The surface covered by this binder, on a 3-oxoacyl-ACP synthase from a Flavobacteriales bacterium, ran from one face of a helix across short strands to a loop bearing an arginine. It offered a mix of hydrophobic side chains, polar groups and exposed backbone.

The target sequence: MREPEHLKPAVHAACLRLLNERIRAAQAGLEQARESGTADTKSSAGDKHETARAMAQIELEKQGSVLRNLQEMDAVLLKIDPGKPVTRIAPGALLVTDQGLYYVATALGSMEIDGHTVHVISVQAPLLAAFAGLSAGDTATFRAKTYKLLQIC

The starting design, a helical minibinder of 93 residues: SEVEEFLLELEHVLDYFENYSLAFIQQNLAEVLNNFANRIGIDFDFKQFVDAIDEEKLKKAINEIIDYAIDNKIDDEGELLKFVIEVMKRKSQ

Folding the sequences together gives this model.
């Protein structure tokens, strides 16, 4: 089995790729919403077109919000050096537990890296509140499940 | 199992509530719920229900679903999906 700390650069690179894909999709969606909203406002006729314009503006605001959140996630990832050993639960830590692998960075969910499932979570993840103050070798209970923290790397 | 994976996906959505917009949370939750239904072969669109639920009710709904599944040791995806639909419809009213 590969040493867990050697997995971090691959996990981090996958996180960057996934996030870039989501950002590009959100940018394209935002541009498409702007074009659709412009076309609707040039159509004639009354109250139905005012409602269509209002809904288009709401969608633009939602898509802008989503893009902004993805960009904030990207900024978090860019500040992390995945090659740096980490000994505490903090951004950049890979937590090896008896229940799975958790990469502390930003909330991107689960991914498969080199045959391993890795859960990518933020420092605010509810699971990490249960781990507060723990070191390698300690245990915590979260949602009726016991986790043994085997290694922080 | 599909139930355990789904519950983990819901936990990841709960991670968003501290720092992200309601629109981002709604979009990601609807995707998680729609994907769960699709993995079971059910074509159900949660988007309209999720989009009608405010932030506090969404957080409560997610925790209610997770607690229900754990407390009752639910291992049947169809049974859990039925409960998820019930909760989302109720919270959206």
């Amino acid at each position: 089995m590969r040493e867990p700390e050697h997995l971090k650069p691959a996990v981090h690179a996958a996180c960057l790729r996934l996030l870039n894909e989501r950002i590009r999709a959100a940018q394209a969606g935002l541009e498409q919403a702007r074009e659709s909203g412009t076309a609707d406002t040039k159509s004639s006729a009354g109250d139905k077109h005012e409602t269509a314009r209002a809904m288009a503006q709401i969608e633009l605001e939602k898509q802008g919000s989503v893009l902004r959140n993805l960009q904030e996630m990207d900024a978090v990832l860019l500040k992390i050096d995945p090659g740096k050993p980490v000994t505490r639960i903090a951004p950049g830590a890979l937590l090896v537990t008896d229940q799975g692998l958790y990469y502390v960075a930003t909330a991107l969910g689960s991914m498969e890296i080199d045959g391993h499932t890795v859960h990518v979570i933020s420092v605010q993840a509810p699971l990490l509140a249960a781990f507060a103050g723990l070191s390698a070798g300690d245990t915590a209970t979260f949602r009726a499940k016991t986790y043994k923290l085997l290694q922080i790397c | 199992s599909e139930v355990e994976e789904f519950l983990l996906e819901l936990e990841h959505v709960l991670d968003y509530f501290e720092n992200y917009s309601l629109a981002f949370i709604q979009q990601n939750l609807a995707e998680v719920l729609n994907n769960f239904a699709n993995r079971i072969g059910i074509d159900f669109d949660f988007k309209q229900f999720v989009d009608a639920i405010d932030e506090e009710k969404l957080k409560k709904a997610i925790n209610e679903i997770i607690d229900y599944a754990i407390d009752n040791k639910i291992d049947d995806e169809g049974e859990l999906l039925k409960f998820v639909i019930e909760v989302m419809k109720r919270k959206s009213q």

All structures and binding outcomes here were computed, and none was measured.

At the start, the binder's first helix lay across the target's strands and loops, its next loop and second helix met the target helix, and its fourth helix sat against target Arg143. Each design added edits to the best binder so far, called the reference.

The first design made three edits, L8I/E18A/I42V, and predicted binding improved. On the first helix, Ile8 settled against target His119, which leucine had only grazed, and Ala18 met target Gln124, where glutamate had made no lasting contact. Loop position 42 stayed off the interface. The closer fit may explain the gain, though no edit was tested alone. All three were carried forward.

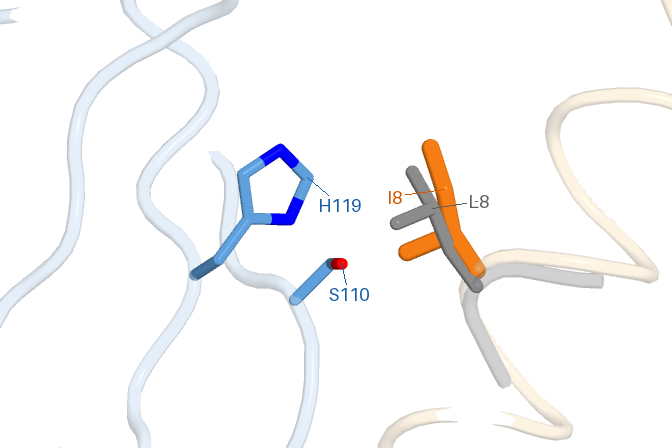
L8I beside target Ser110 and His119, with the old side chain gray, the new one orange and target residues blue. Throughout, dashed lines are the polar contacts of just the one model drawn; some don't hold up in repeat predictions, and the text doesn't count them.

Computationally, the binder carrying I8L/E11K/Y20L bound far less favorably than the reference. It could not be placed reliably on the target, leaving its contacts unknown. In the reference, the binder's Glu11 formed a salt bridge with target Arg143, Ile8 touched target His119, and Tyr20 lay on the target helix. Putting a positive lysine beside the arginine was a plausible cause.

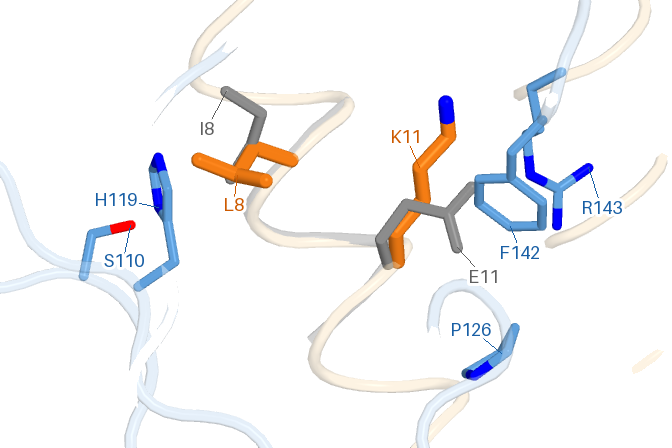
E11K and I8L, overlaid on the reference pose, near target His119, Phe142 and Arg143.

Carrying H12F/Y16R/S21T, the binder was predicted to be much weaker than the reference. Its Phe12 touched more of the target's strands but lost histidine's hydrogen bond to target Ser110. Arg16 still bonded to the backbone of target Ala107, while Thr21 held target Asn69 and let go of target Ser65. The added packing evidently did not compensate for whatever these edits cost.

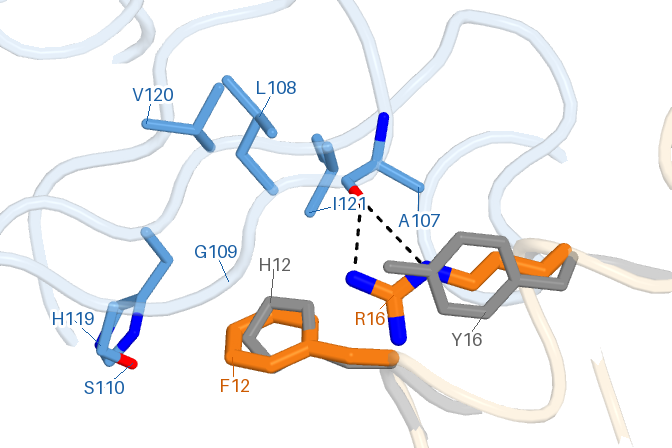
H12F and Y16R with target Ala107, Gly109, Ser110, His119 and Ile121.

Next came I8R/A18V/I66M, and the computed result was a steep decline. The binder's Arg8 only brushed target His119, while Val18 and Met66 kept their predecessors' contacts with target Gln124 and Arg143. The salt bridge from binder Asp67 to that arginine also vanished, so either loss could have mattered.

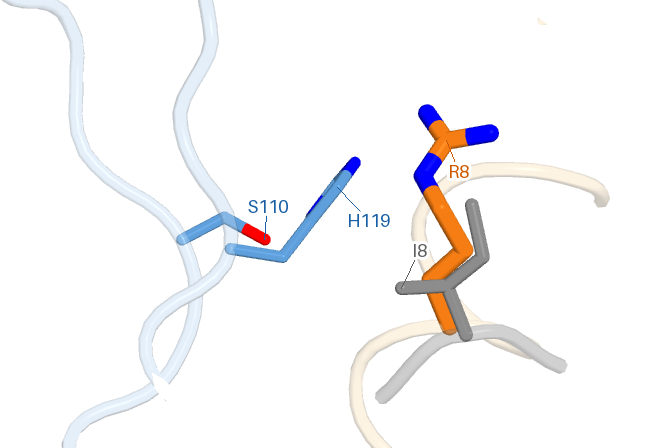
I8R beside target Ser110 and His119.

In the model, Y20F/V32A/F49E bound more favorably than the reference. In the binder's loop, Phe20 kept the ring against target Asn69 and Met73 while giving up tyrosine's hydrogen bond to target Thr106, suggesting that bond was dispensable. Positions 32 and 49, on the second and third helices, made no lasting target contact. The contacts did not explain the gain. This design became the reference.

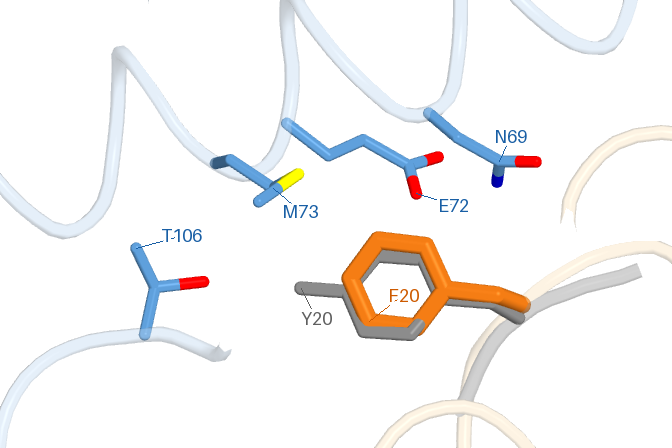
Y20F among target Asn69, Glu72, Met73 and Thr106.

With E11D/Y16L/F20P, the binder was expected to be about as strong as the reference, which stayed in place. Its shorter Asp11 preserved the salt bridge to target Arg143, but Leu16 and Pro20 only skimmed the target. Contacts with target His119 disappeared as others formed with target Leu108 and Pro126, perhaps balancing the losses.

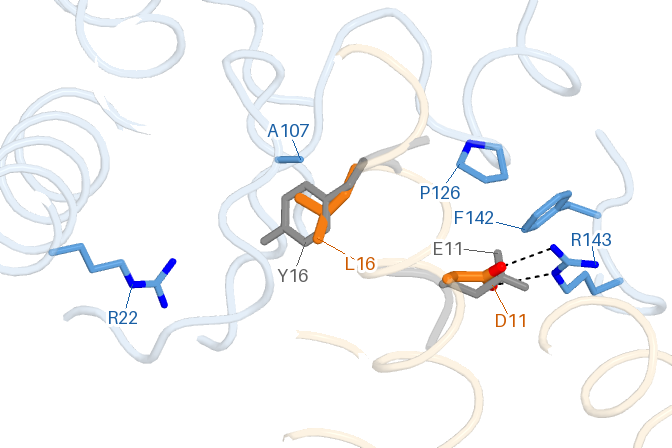
E11D and Y16L with target Ala107, Phe142 and Arg143.

The edits E2D/Y16L/K91Y followed, and predicted binding improved. The binder's Leu16 gave up tyrosine's hydrogen bond to the backbone of target Ala107, making only glancing contact with that residue and target Met73. Positions 2 and 91, near the binder's ends, stayed clear of the target. With contacts mostly lost, the interface offered no obvious explanation. These edits joined the reference.

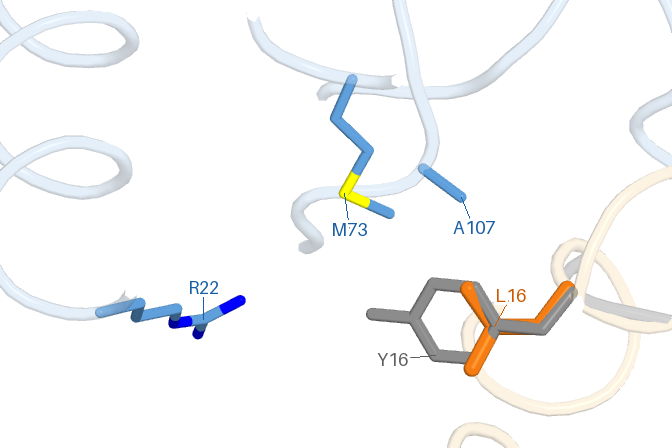
Y16L near target Arg22, Met73 and Ala107.

The design carrying A18V/S21G/F24Y was computed to bind less favorably than the reference. Its Val18 and Tyr24 kept the same partners, but Gly21 lost serine's side-chain hydrogen bond to target Asn69, and binder Gln27 came away from target Val66. Glycine may have loosened the loop, or tyrosine's hydroxyl may have suited the largely hydrophobic helix face poorly.

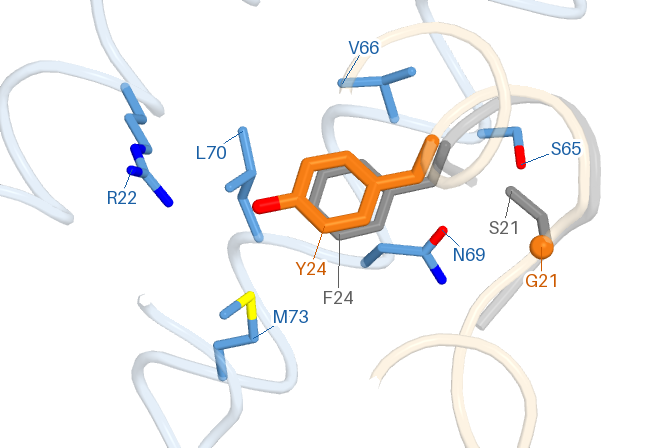
F24Y and S21G with target Ser65, Val66, Asn69, Leu70 and Met73.

With E11R/F24M/D67F, the prediction was a far weaker binder. No dependable bound arrangement emerged. The edits removed both acids that had paired with target Arg143, placed a positive charge nearby, and replaced the ring on the target helix with a flexible chain. Both ends of the interface may have suffered.

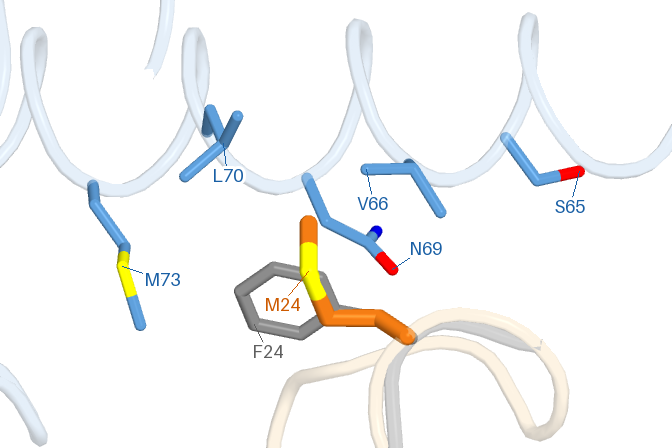
F24M, superimposed on the reference pose, with target Val66, Asn69, Leu70 and Met73.

Another design introduced E11R/L16I/F20L, and modelled binding fell sharply. Its position on the target was also uncertain. In the reference, binder Leu16 had made little contact and Phe20 had rested on target Asn69 and Met73. Suspicion fell mainly on reversing the charge opposite target Arg143, the feature shared by all three designs that could not be placed.

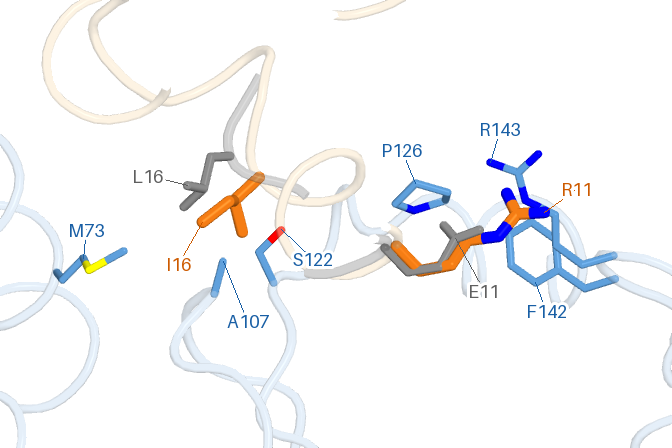
E11R and L16I, laid over the reference pose, near target Met73, Ala107, Phe142 and Arg143.

Computationally, E11D/L14V/L16W bound much less well than the reference. The binder's Asp11 kept its salt bridge but left target Phe142, Val14 moved against target Pro126, and Trp16 bonded to the backbone of target Ala107. Binder Asn19 switched from target Gln124 to Ser122. Since aspartate had been tolerated in other company, the bulky tryptophan, the valine or the combination seemed likelier causes.

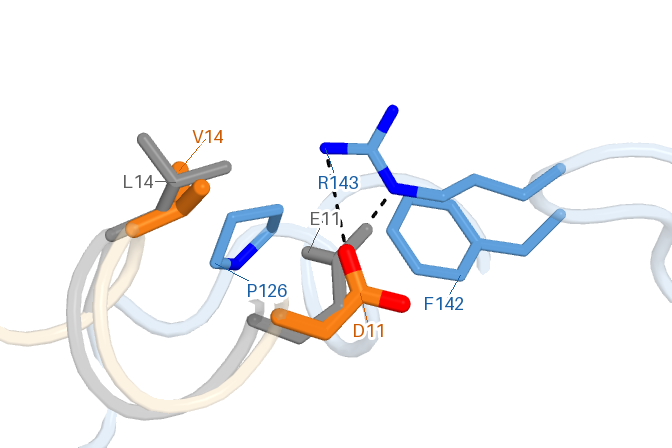
E11D and L14V beside target Pro126, Phe142 and Arg143.

Carrying I8A/F20L/Q27I, the binder was predicted to be little different from the reference, and the edits were not kept. Its Ala8 no longer reached target His119 and Ile27 only grazed target Val66, but Leu20 retained phenylalanine's partners. Binder His12 gained contacts along target Ala107, Leu108 and Gly109, which may have compensated.

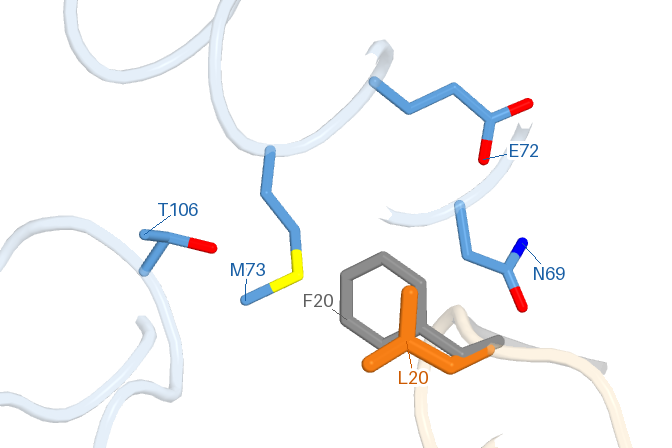
F20L with target Asn69, Glu72, Met73 and Thr106.

The binder then received D15E/Q27I/I70M, with a large drop in predicted binding. On its first helix, Asp15 had hydrogen-bonded to target Ser122 and to the backbone of both Ser122 and Ala125. Glutamate kept the charge but lost the Ala125 bond, while Ile27 and Met70 preserved the existing packing. An extra methylene may have been too much for this closely fitted polar site.

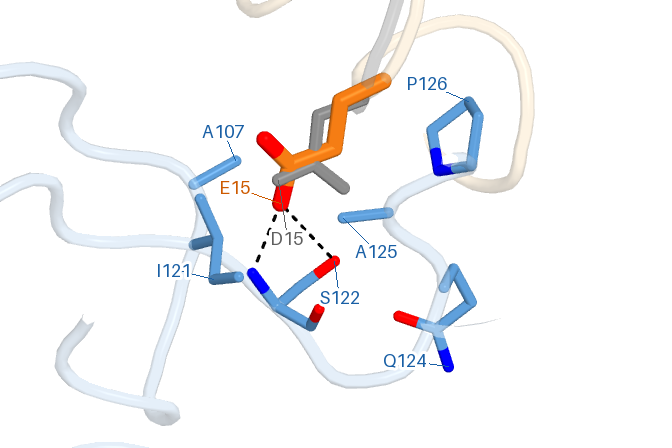
D15E among target Ala107, Ile121, Ser122 and Ala125.

In the model, D15L/S21T/N63S compared very unfavorably with the reference. The binder's Leu15, with no polar side-chain atoms, lost aspartate's hydrogen bonds, and Ser63 lost asparagine's bond to target Arg143. Thr21 added contact with target Ser65, but packing thinned elsewhere. The missing polar anchors probably outweighed that addition.

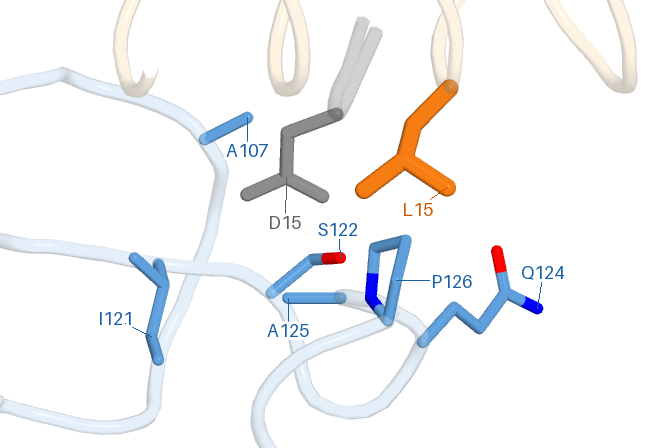
D15L near target Ser122, Gln124, Ala125 and Pro126.

With I8L/E11S/F24H, the binder was expected to be far weaker. Its Leu8 still touched target His119, but Ser11 reached neither Phe142 nor Arg143 on the target. His24 gained a hydrogen bond to target Asn69 and lost touch with target Met73. The missing salt bridge and the smaller, more polar ring were both reasonable suspects.

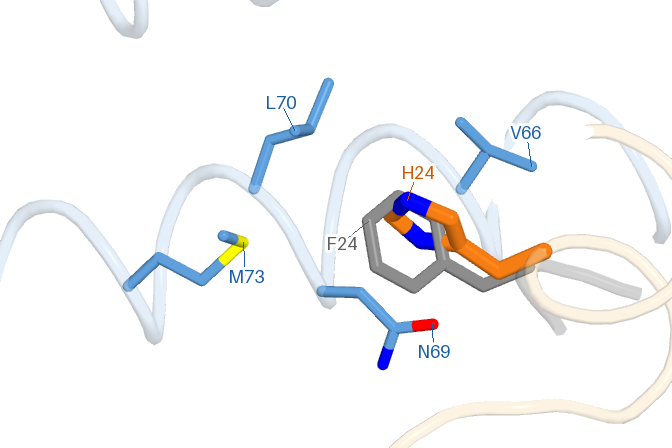
F24H against target Val66, Asn69, Leu70 and Met73.

The next edits were V3I/F20P/K59E, and computed binding declined. Binder positions 3 and 59 lay outside the interface. Pro20 lost the ring's contact with target Met73 and scarcely met target Asn69, while the backbone of binder Ser21 lost its bond to that asparagine. Proline may have reshaped the loop, though its earlier appearance in a neutral design suggested that any cost depended on context.

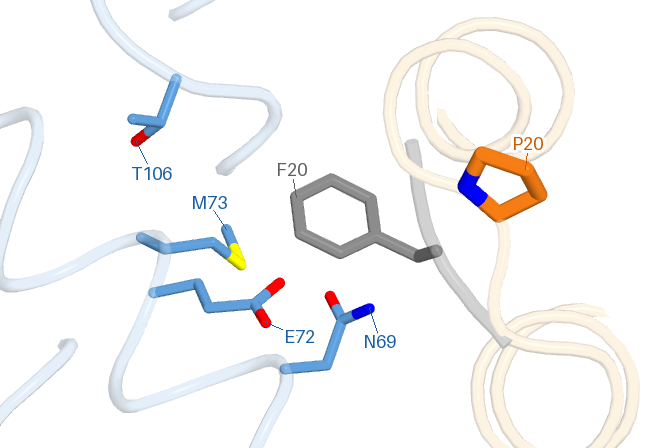
F20P beside target Asn69, Glu72, Met73 and Thr106.

The design carrying E11Q/L16F/N63S was modelled as binding far less favorably than the reference. Its Phe16 sat more fully against target Ala107, but Gln11 lost the salt bridge to target Arg143 and Ser63 lost the hydrogen bond to it. Glutamine is nearly glutamate's size, so the result fitted a need for negative charge, without isolating it.

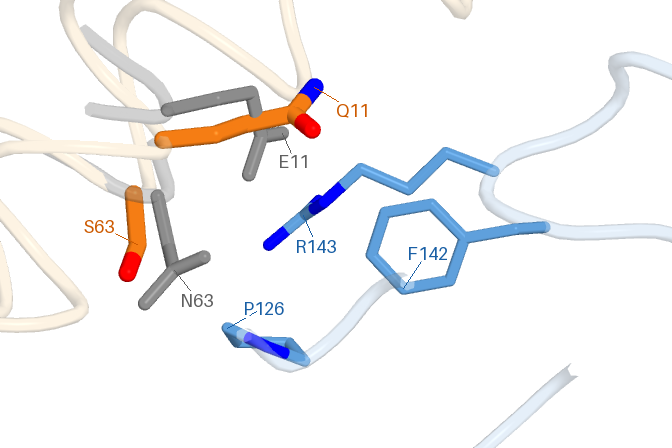
E11Q and N63S with target Pro126, Phe142 and Arg143.

Carrying L16V/S21E/A23S, the binder was predicted to be much weaker. Its Val16 remained marginal and Ser23 stayed against target Lys62. Glu21 traded serine's side-chain bond to target Asn69 for a bond to target Ser65 and a salt bridge with target Arg68. Binder Asp51 paired with target Lys62, but binder Lys47 brought a like charge close. These mixed changes did not clearly explain so large a drop.

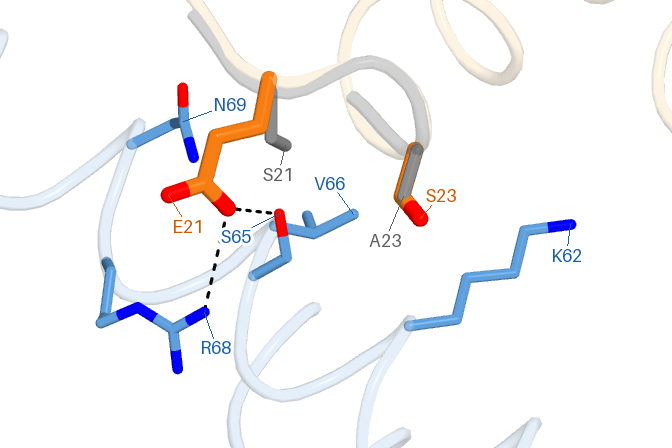
S21E and A23S with target Lys62, Ser65, Arg68 and Asn69.

The best design overall therefore combined L8I/E18A/I42V, Y20F/V32A/F49E and E2D/Y16L/K91Y. It was predicted to bind far better than the start, with a confidently modelled interface.

Its sequence: SDVEEFLIELEHVLDLFANFSLAFIQQNLAEALNNFANRIGVDFDFKQEVDAIDEEKLKKAINEIIDYAIDNKIDDEGELLKFVIEVMKRYSQ

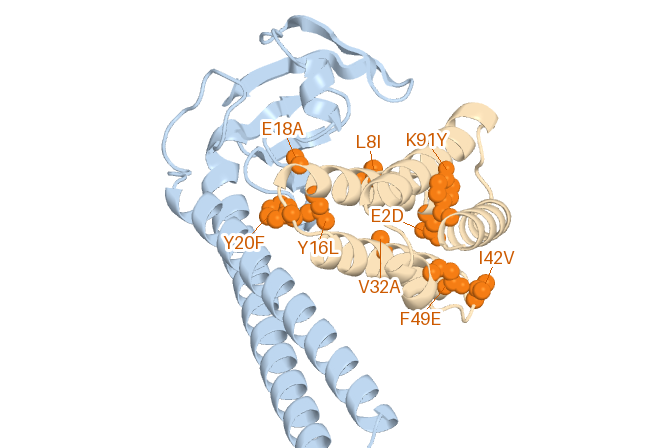
The final complex, with the target pale blue, the binder pale orange and side chains that differ from the start as orange spheres.

Because edits always came in groups, the lessons for single positions remain inferences. Most consistently, the predictions favored an acid at binder position 11 facing target Arg143, with the binder's Asn63 and Asp67 bonding to the same arginine and Ile66 and Ile70 packed against it. They also favored a short aspartate at binder position 15 for target Ser122 and Ala125. Along the target helix, they preferred the binder's Ser21 for bonding to target Asn69, and its Phe24 for covering target Val66, Leu70 and Met73.

Around those anchors, the favored binder had nonpolar side chains: Ile8, Leu16, Ala18 and Phe20, with alanine at 8 and leucine at 20 tolerated. The choices to avoid, by these predictions, were a neutral or positive residue at 11, a longer or nonpolar one at 15, a more polar ring at 24, and glycine, threonine or glutamate at 21.